# Mutating a nanobody against a PIN domain-containing protein

Target, a PIN domain-containing protein: MSSKVVLDASALLCLLNDEPGADRVVDVLTRSVIGTANLAEVVSKLRERGLSLDEVREALGGLHLDVRPLSPAQALIIGDLRPSTKALGLSLGDRACLALAIDLQAQMFTTDGPLASADVGITITNVRPLA

Starting nanobody (VHH): EVQLVESGGGLVQAGGSLRLSCAASGFTVSISSMGWYRQAPGKQRVVVASILIGDNISYSNSVKGRFTISRDNAKNTVYLQMNSLKPEDTAVYYCAKIVLLKYFLGEDPAAYWGQGTQVTVSS

Predicted starting complex, target first:
């Protein structure tokens, strides 16, 4: 079992916006990993909020993220996840995050309840505390 | 509950030094973005120095080379070492917990503010 922690976009945004649970994300930051599909989601959200691309680079650059490209092997895992996760309504980005975690044999952090409930052979933690 | 308590202000002659402290409770300074701001009489509160997650430090142009922000994780405290003080540095100094996204957006970045500590620099 890898000591690395895969972050989805919601987990990283939780840190950036200092949402409840952000401290748990910071605690794993030095051993965290994010896939390029999920990074694209973060960049999209930051751009929608009004940051320029240069500001996005500055904000994310300071975090020194371990970014992994989506591989052909992971693409097969992403596709293979569709039948078992369809009922949960997981997006392509959610399945990309799962595929990276499966490939690395790593746990995953998210703020998304449905994603955290997925039974796909890895530990998924919802970092957001219950109300 | 979150609290920020500033101390270390006072009256000092131009060219002198002061060290401000900001004791935090209710959250962990070592994993937070923190900043020092100041408000001169009749003026808006403006950033002086920040230390963001990942230890990214920034200073306003007016204090670069004279002020140093740091944190002591064991004491859950942020410091502002102020050297070569000028009368223009006279202000109430505030400690803040910073929301990274708001900081980069240029919005009011603080989740929480301290009560402030007065710094007066005489000529």
């Amino acid at each position: 079992m890898s000591s690395k922690v895969v972050l989805d976009a919601s987990a990283l945004l939780c840190l950036l916006n200092d949402e409840p649970g952000a401290d748990r994300v910071v605690d794993v930051l030095t051993r965290s990993v994010i896939g390029t599909a999920n990074l694209a989601e973060v960049v999209s959200k930051l751009r929608e909020r009004g940051l320029s691309l240069d500001e996005v680079r500055e904000a994310l650059g300071g975090l020194h993220l371990d970014v992994r490209p989506l591989s052909p092997a992971q693409a097969l895992i992403i596709g293979d996840l569709r039948p078992s996760t369809k009922a949960l309504g997981l997006s392509l980005g959610d399945r990309a995050c799962l595929a990276l975690a499966i490939d690395l044999q790593a746990q995953m952090f998210t703020t998304d309840g449905p994603l955290a409930s997925a039974d796909v052979g890895i530990t998924i933690t919802n970092v957001r505390p219950l109300a | 509950e979150v609290q920020l308590v500033e101390s270390g202000g006072g009256l000092v002659q131009a060219g002198g030094s002061l060290r401000l402290s900001c004791a935090a409770s209710g959250f962990t300074v070592s994993i937070s973005s923190m900043g020092w701001y100041r408000q001169a009489p009749g003026k808006q509160r403006v950033v002086v120095a920040s230390i963001l997650i990942g230890d990214n430090i920034s200073y306003s142009n007016s204090v670069k080379g004279r002020f140093t922000i740091s944190r002591d994780n064991a004491k859950n405290t942020v410091y502002l070492q102020m050297n070569s003080l000028k009368p223009e540095d006279t202000a109430v100094y505030y400690c803040a917990k910073i929301v990274l996204l708001k900081y980069f957006l240029g919005e009011d970045p603080a989740a929480y503010w301290g009560q402030g500590t007065q710094v007066t620099v005489s000529s």

The site is mostly helical. Binder I31 in CDR1 and I53 in CDR2 cover target L15, D23, V26 and L63. CDR3 runs along target L16, N17 and D18, forms a salt bridge to D18 through its K97, and also reaches target L51, E58 and A59. Numbering is sequential along each chain and follows no antibody scheme.

The structures and outcomes here are all predictions, with no affinity measurements behind them. Each step mutates the working design, the best one so far.

## Step 1: N56->R

Binder N56 in CDR2 only grazes target G62. With arginine in place, the binder is predicted to underperform the starting design. The variant has no reliable pose, so contacts cannot explain the loss, and asparagine stays.

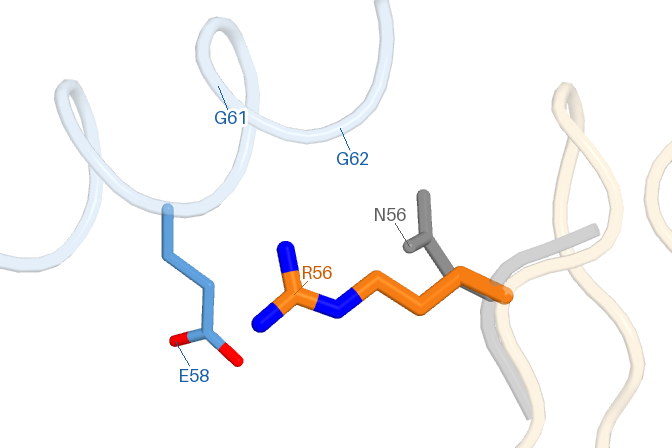
N56->R overlaid on the earlier pose, with the old side chain gray, the new one orange, and target E58, G61 and G62 blue. Here and below, any dashes link polar atoms that lie close in one sampled model; the discussion ignores those that don't recur across predictions.

## Step 2: I31->F/V99->I/A111->I

Binder I31 rests on target D23 and V26. In CDR3, V99 lies against target N17 and D18, while A111 has no lasting contact. If the binder acquires all three mutations, the complex is expected to be less stable, and they are dropped. Each adds bulk, but with the pose uncertain and the changes made together, none can be singled out.

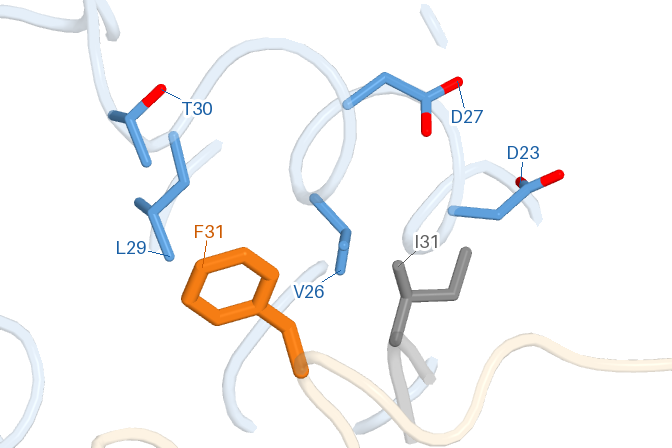
I31->F beside target D23, V26, D27, L29 and T30.

## Step 3: L105->F

Binder L105 in CDR3 leans on target L51. With phenylalanine there, the target is predicted to be engaged less well, so leucine remains. No dependable structure emerges, though a rigid ring may fit poorly where leucine sat.

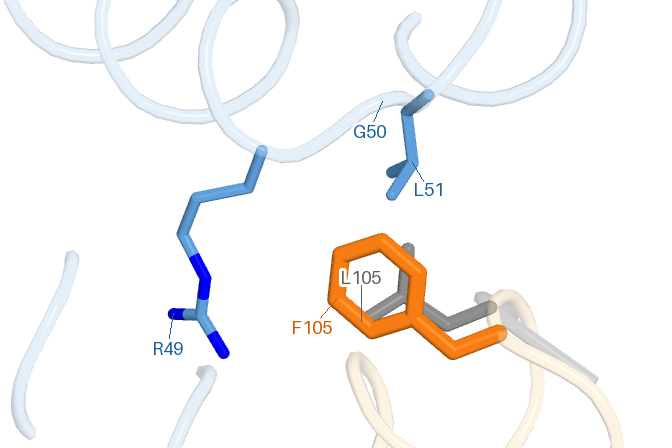
L105->F beside target R49, G50 and L51.

## Step 4: L101->Y

Binder L101 in CDR3 makes a main-chain hydrogen bond with target L16 and touches N17. With tyrosine in place, the binder is predicted to fall far short of the working design, and the mutation is discarded. Its contacts are unresolved. Possibly the larger side chain pushes the loop away from that backbone pairing.

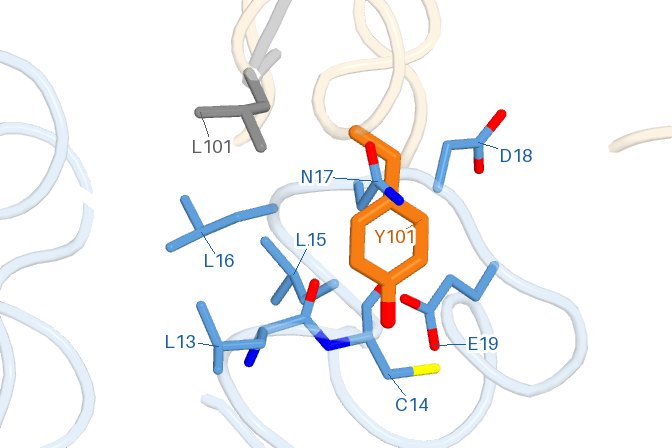
L101->Y overlaid on the earlier pose, with target L13 through E19.

## Step 5: I53->M

Binder I53 sits on the hydrophobic patch of target L15, V26 and L63. Given methionine, the complex is computed to be less stable, so the starting design stands. The pose is uncertain, but a long, flexible chain may suit this spot less than a compact, branched one.

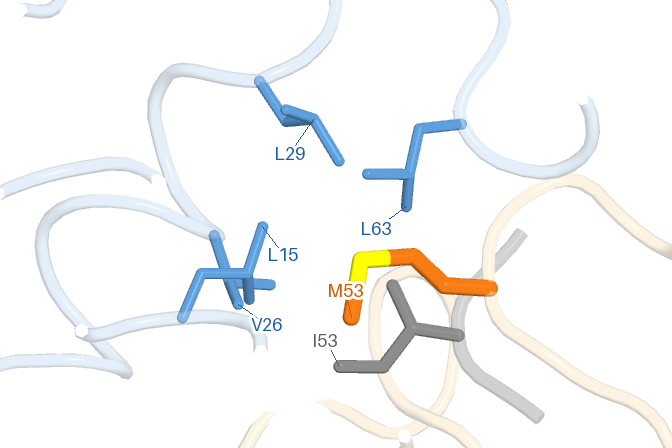
I53->M among target L15, V26, L29 and L63.

## Step 6: I31->T

Binder I31 touches both the charged D23 and the nonpolar V26 of the target. With threonine, predicted engagement is far better, and this becomes the working design. T31 keeps the same partners. Its methyl and hydroxyl groups probably suit that mixed surface, although no new hydrogen bond is evident.

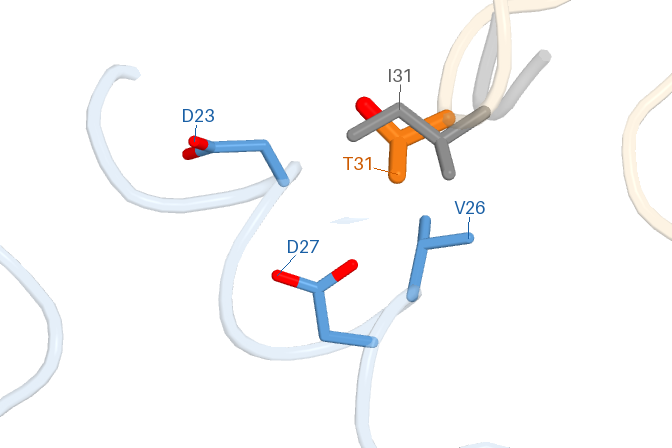
I31->T beside target D23, V26 and D27.

## Step 7: G54->L

Binder G54 in CDR2 merely brushes target G62. With leucine in place, the binder is predicted to outbind the working design, and the mutation is kept. L54 reaches target L29 and L63, and binder I53 renews its contact with L63. The likely gain is burial of hydrophobic surface that glycine could not cover.

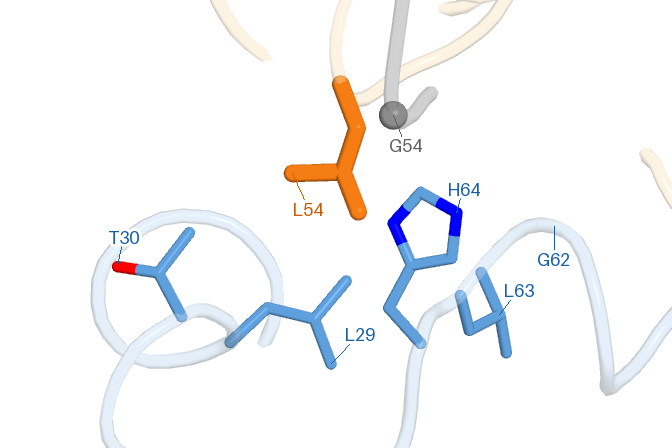
G54->L with target L29, T30, G62, L63 and H64.

## Step 8: I53->G

This removes the binder side chain lying on target L15, V26 and L63. The complex is expected to be less stable, so isoleucine stays. G53 hardly reaches target G62 and L63, and the interface rearranges. Binder L54 gains a main-chain hydrogen bond with target G62 and touches H64, to which binder D55 now hydrogen-bonds.

Meanwhile binder T31 leaves target D23 and V26, and binder N56 loses the hydrogen bond to the G62 backbone that it makes in the working design. The new bonds apparently do not repay these losses.

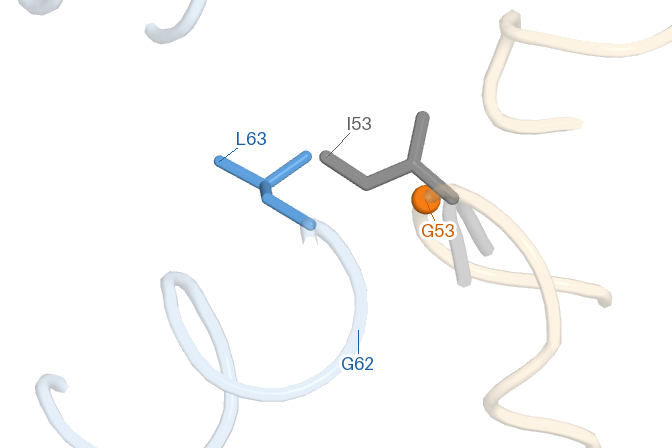
I53->G near target G62 and L63, with the old binder overlaid on the new pose.

## Step 9: T31->S

Binder T31 lies against target D23 and V26. With serine, the target is predicted to be engaged far worse, and threonine is retained. S31 still touches V26 but no longer D23. Since serine keeps the hydroxyl, polarity alone seems insufficient, and threonine's methyl group probably completes the fit.

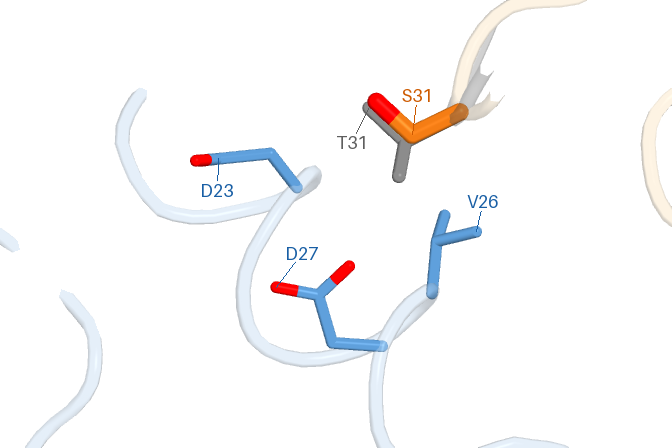
T31->S beside target D23, V26 and D27.

## Step 10: L54->I

Binder L54 covers target L29 and L63. With its isomer in place, the binder is predicted to underperform by a wide margin, so leucine stays. I54 keeps L63 but trades L29 for target H64, and binder N56 loses its bond to the target G62 backbone. Branching closer to the main chain may both misdirect the side chain and disturb CDR2.

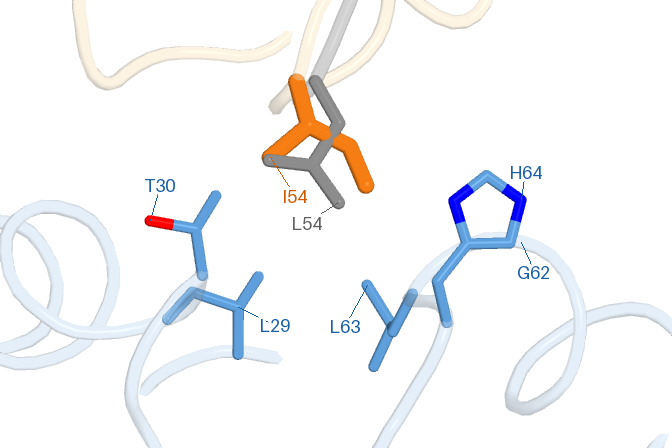
L54->I with target L29, T30, G62, L63 and H64.

## Step 11: V99->T

Binder V99 rests against target N17 and D18. If it becomes threonine, the complex is computed to be much less stable, and the change is rejected. T99 has the same partners, so the contacts do not explain the drop. One possibility is that the hydroxyl sheds water without finding a hydrogen bond in return.

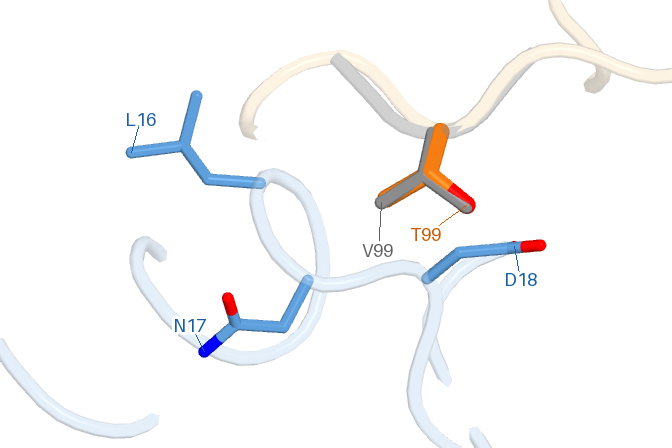
V99->T beside target L16, N17 and D18.

## Step 12: L100->I

Binder L100 in CDR3 touches target L16. With isoleucine, predicted engagement is about as good as before. I100 also meets L16, suggesting that this hydrophobic contact tolerates either shape. With nothing gained, leucine remains.

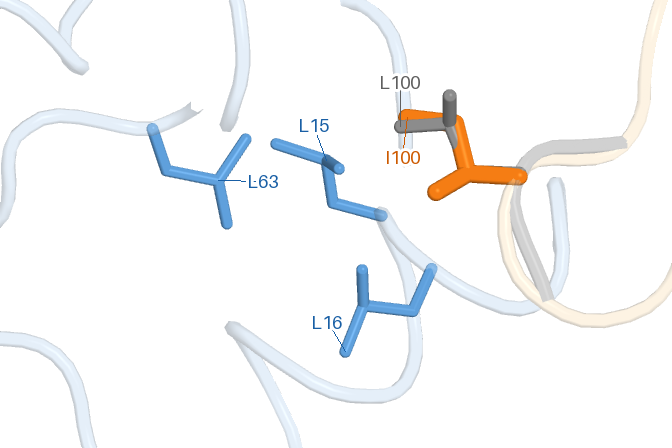
L100->I with target L15, L16 and L63.

## Step 13: I53->T

Binder I53 still spans target L15, V26 and L63. With threonine in place, the binder is predicted to roughly match the working design, which stays unchanged. T53 holds V26 and L63 but gives up L15. Set beside glycine and methionine, this suggests that a beta-branched shape matters more here than full hydrophobicity.

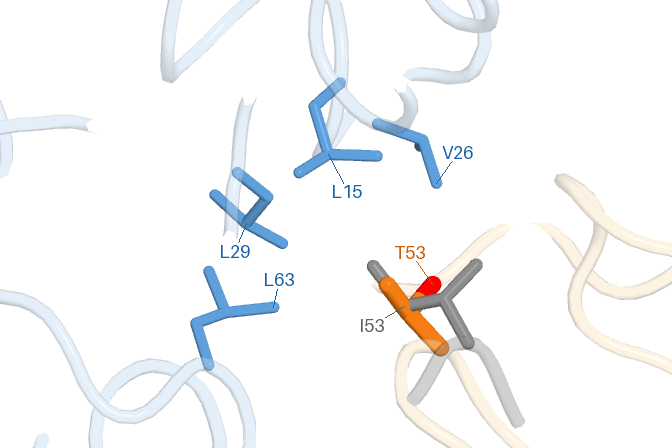
I53->T among target L15, V26, L29 and L63.

## Step 14: L105->I

In the working design, binder L105 lies across target G50 and L51. Given isoleucine, the complex is expected to be far less stable, so leucine is kept. I105 retains only L51. Binder L101 exchanges target R49 for L16 and L46, while binder I53 and L54 lose target L63. The altered branching seems to change how the nanobody sits, with effects as far away as CDR2.

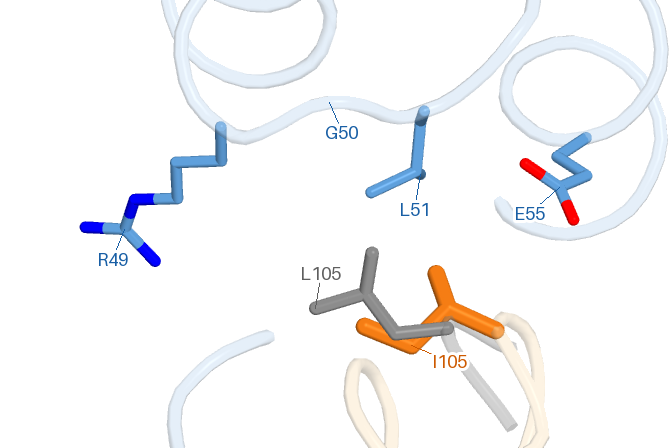
L105->I beside target R49, G50, L51 and E55.

## Step 15: T28->S/I53->V/N56->R

Binder T28 in CDR1 has no persistent contact, I53 covers target L15, V26 and L63, and binder N56 hydrogen-bonds to the target G62 backbone. With all three mutations, the target is predicted to be engaged better, and they are carried forward.

S28 still has no steady partner, and V53 touches only target V26. R56 lies against target G62 and forms both a salt bridge with target E58 and a hydrogen bond to its backbone. That charge pairing is a plausible source of the gain, but it is not isolated here. Arginine alone fares worse in step 1, so any benefit presumably depends on the other substitutions now present.

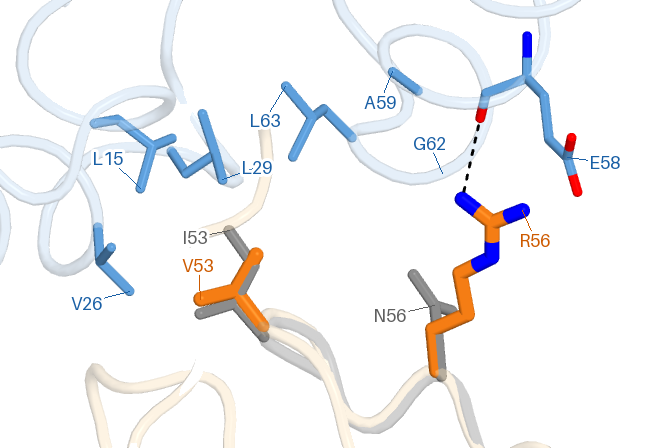
I53->V/N56->R with target L15, V26, L29, E58, A59, G62 and L63.

## The final design: T28->S/I31->T/I53->V/G54->L/N56->R

The best design combines steps 6, 7 and 15. It is predicted to bind far better than the start, and its interface is modelled with confidence.

Final sequence: EVQLVESGGGLVQAGGSLRLSCAASGFSVSTSSMGWYRQAPGKQRVVVASILVLDRISYSNSVKGRFTISRDNAKNTVYLQMNSLKPEDTAVYYCAKIVLLKYFLGEDPAAYWGQGTQVTVSS

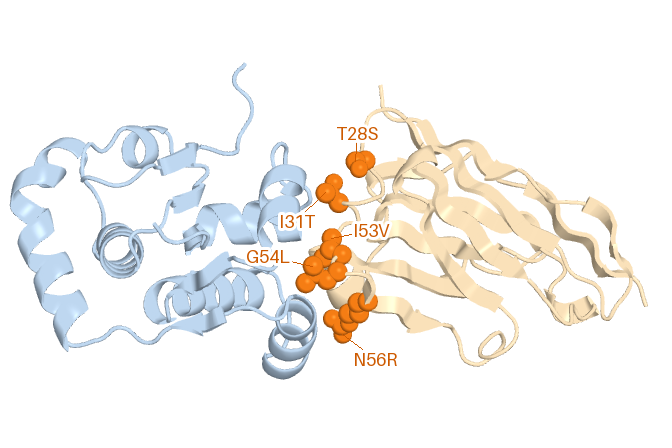
The whole final complex, with the target pale blue, the binder pale orange and the side chains that differ from the start as orange spheres.

## What this target wants from a binder

In CDR3, the predictions favor the starting residues. Binder K97 pairs with target D18 and binder F104 covers target E58 and A59, though neither is varied. Binder V99 supplies a nonpolar surface for target N17 and D18, and either leucine or isoleucine at position 100 serves target L16. Leucine is preferred at binder 101, which pairs with the target L16 backbone and ends up against L46, R49 and L51, and at binder 105, over target G50 and L51.

In CDR1 and CDR2, they favor threonine at 31 against target D23 and V26, a compact beta-branched residue at 53 against target V26, and leucine at 54 reaching target L29 and L63. Arginine at 56 can pair with target E58, but has support only in the final combination.

The predictions argue against aromatic rings at binder 101 and 105, glycine or methionine at 53, serine at 31, threonine at 99, and isoleucine at 54 or 105. Several of these look conservative, yet on this surface a missing methyl group or a shifted branch can carry a large predicted cost.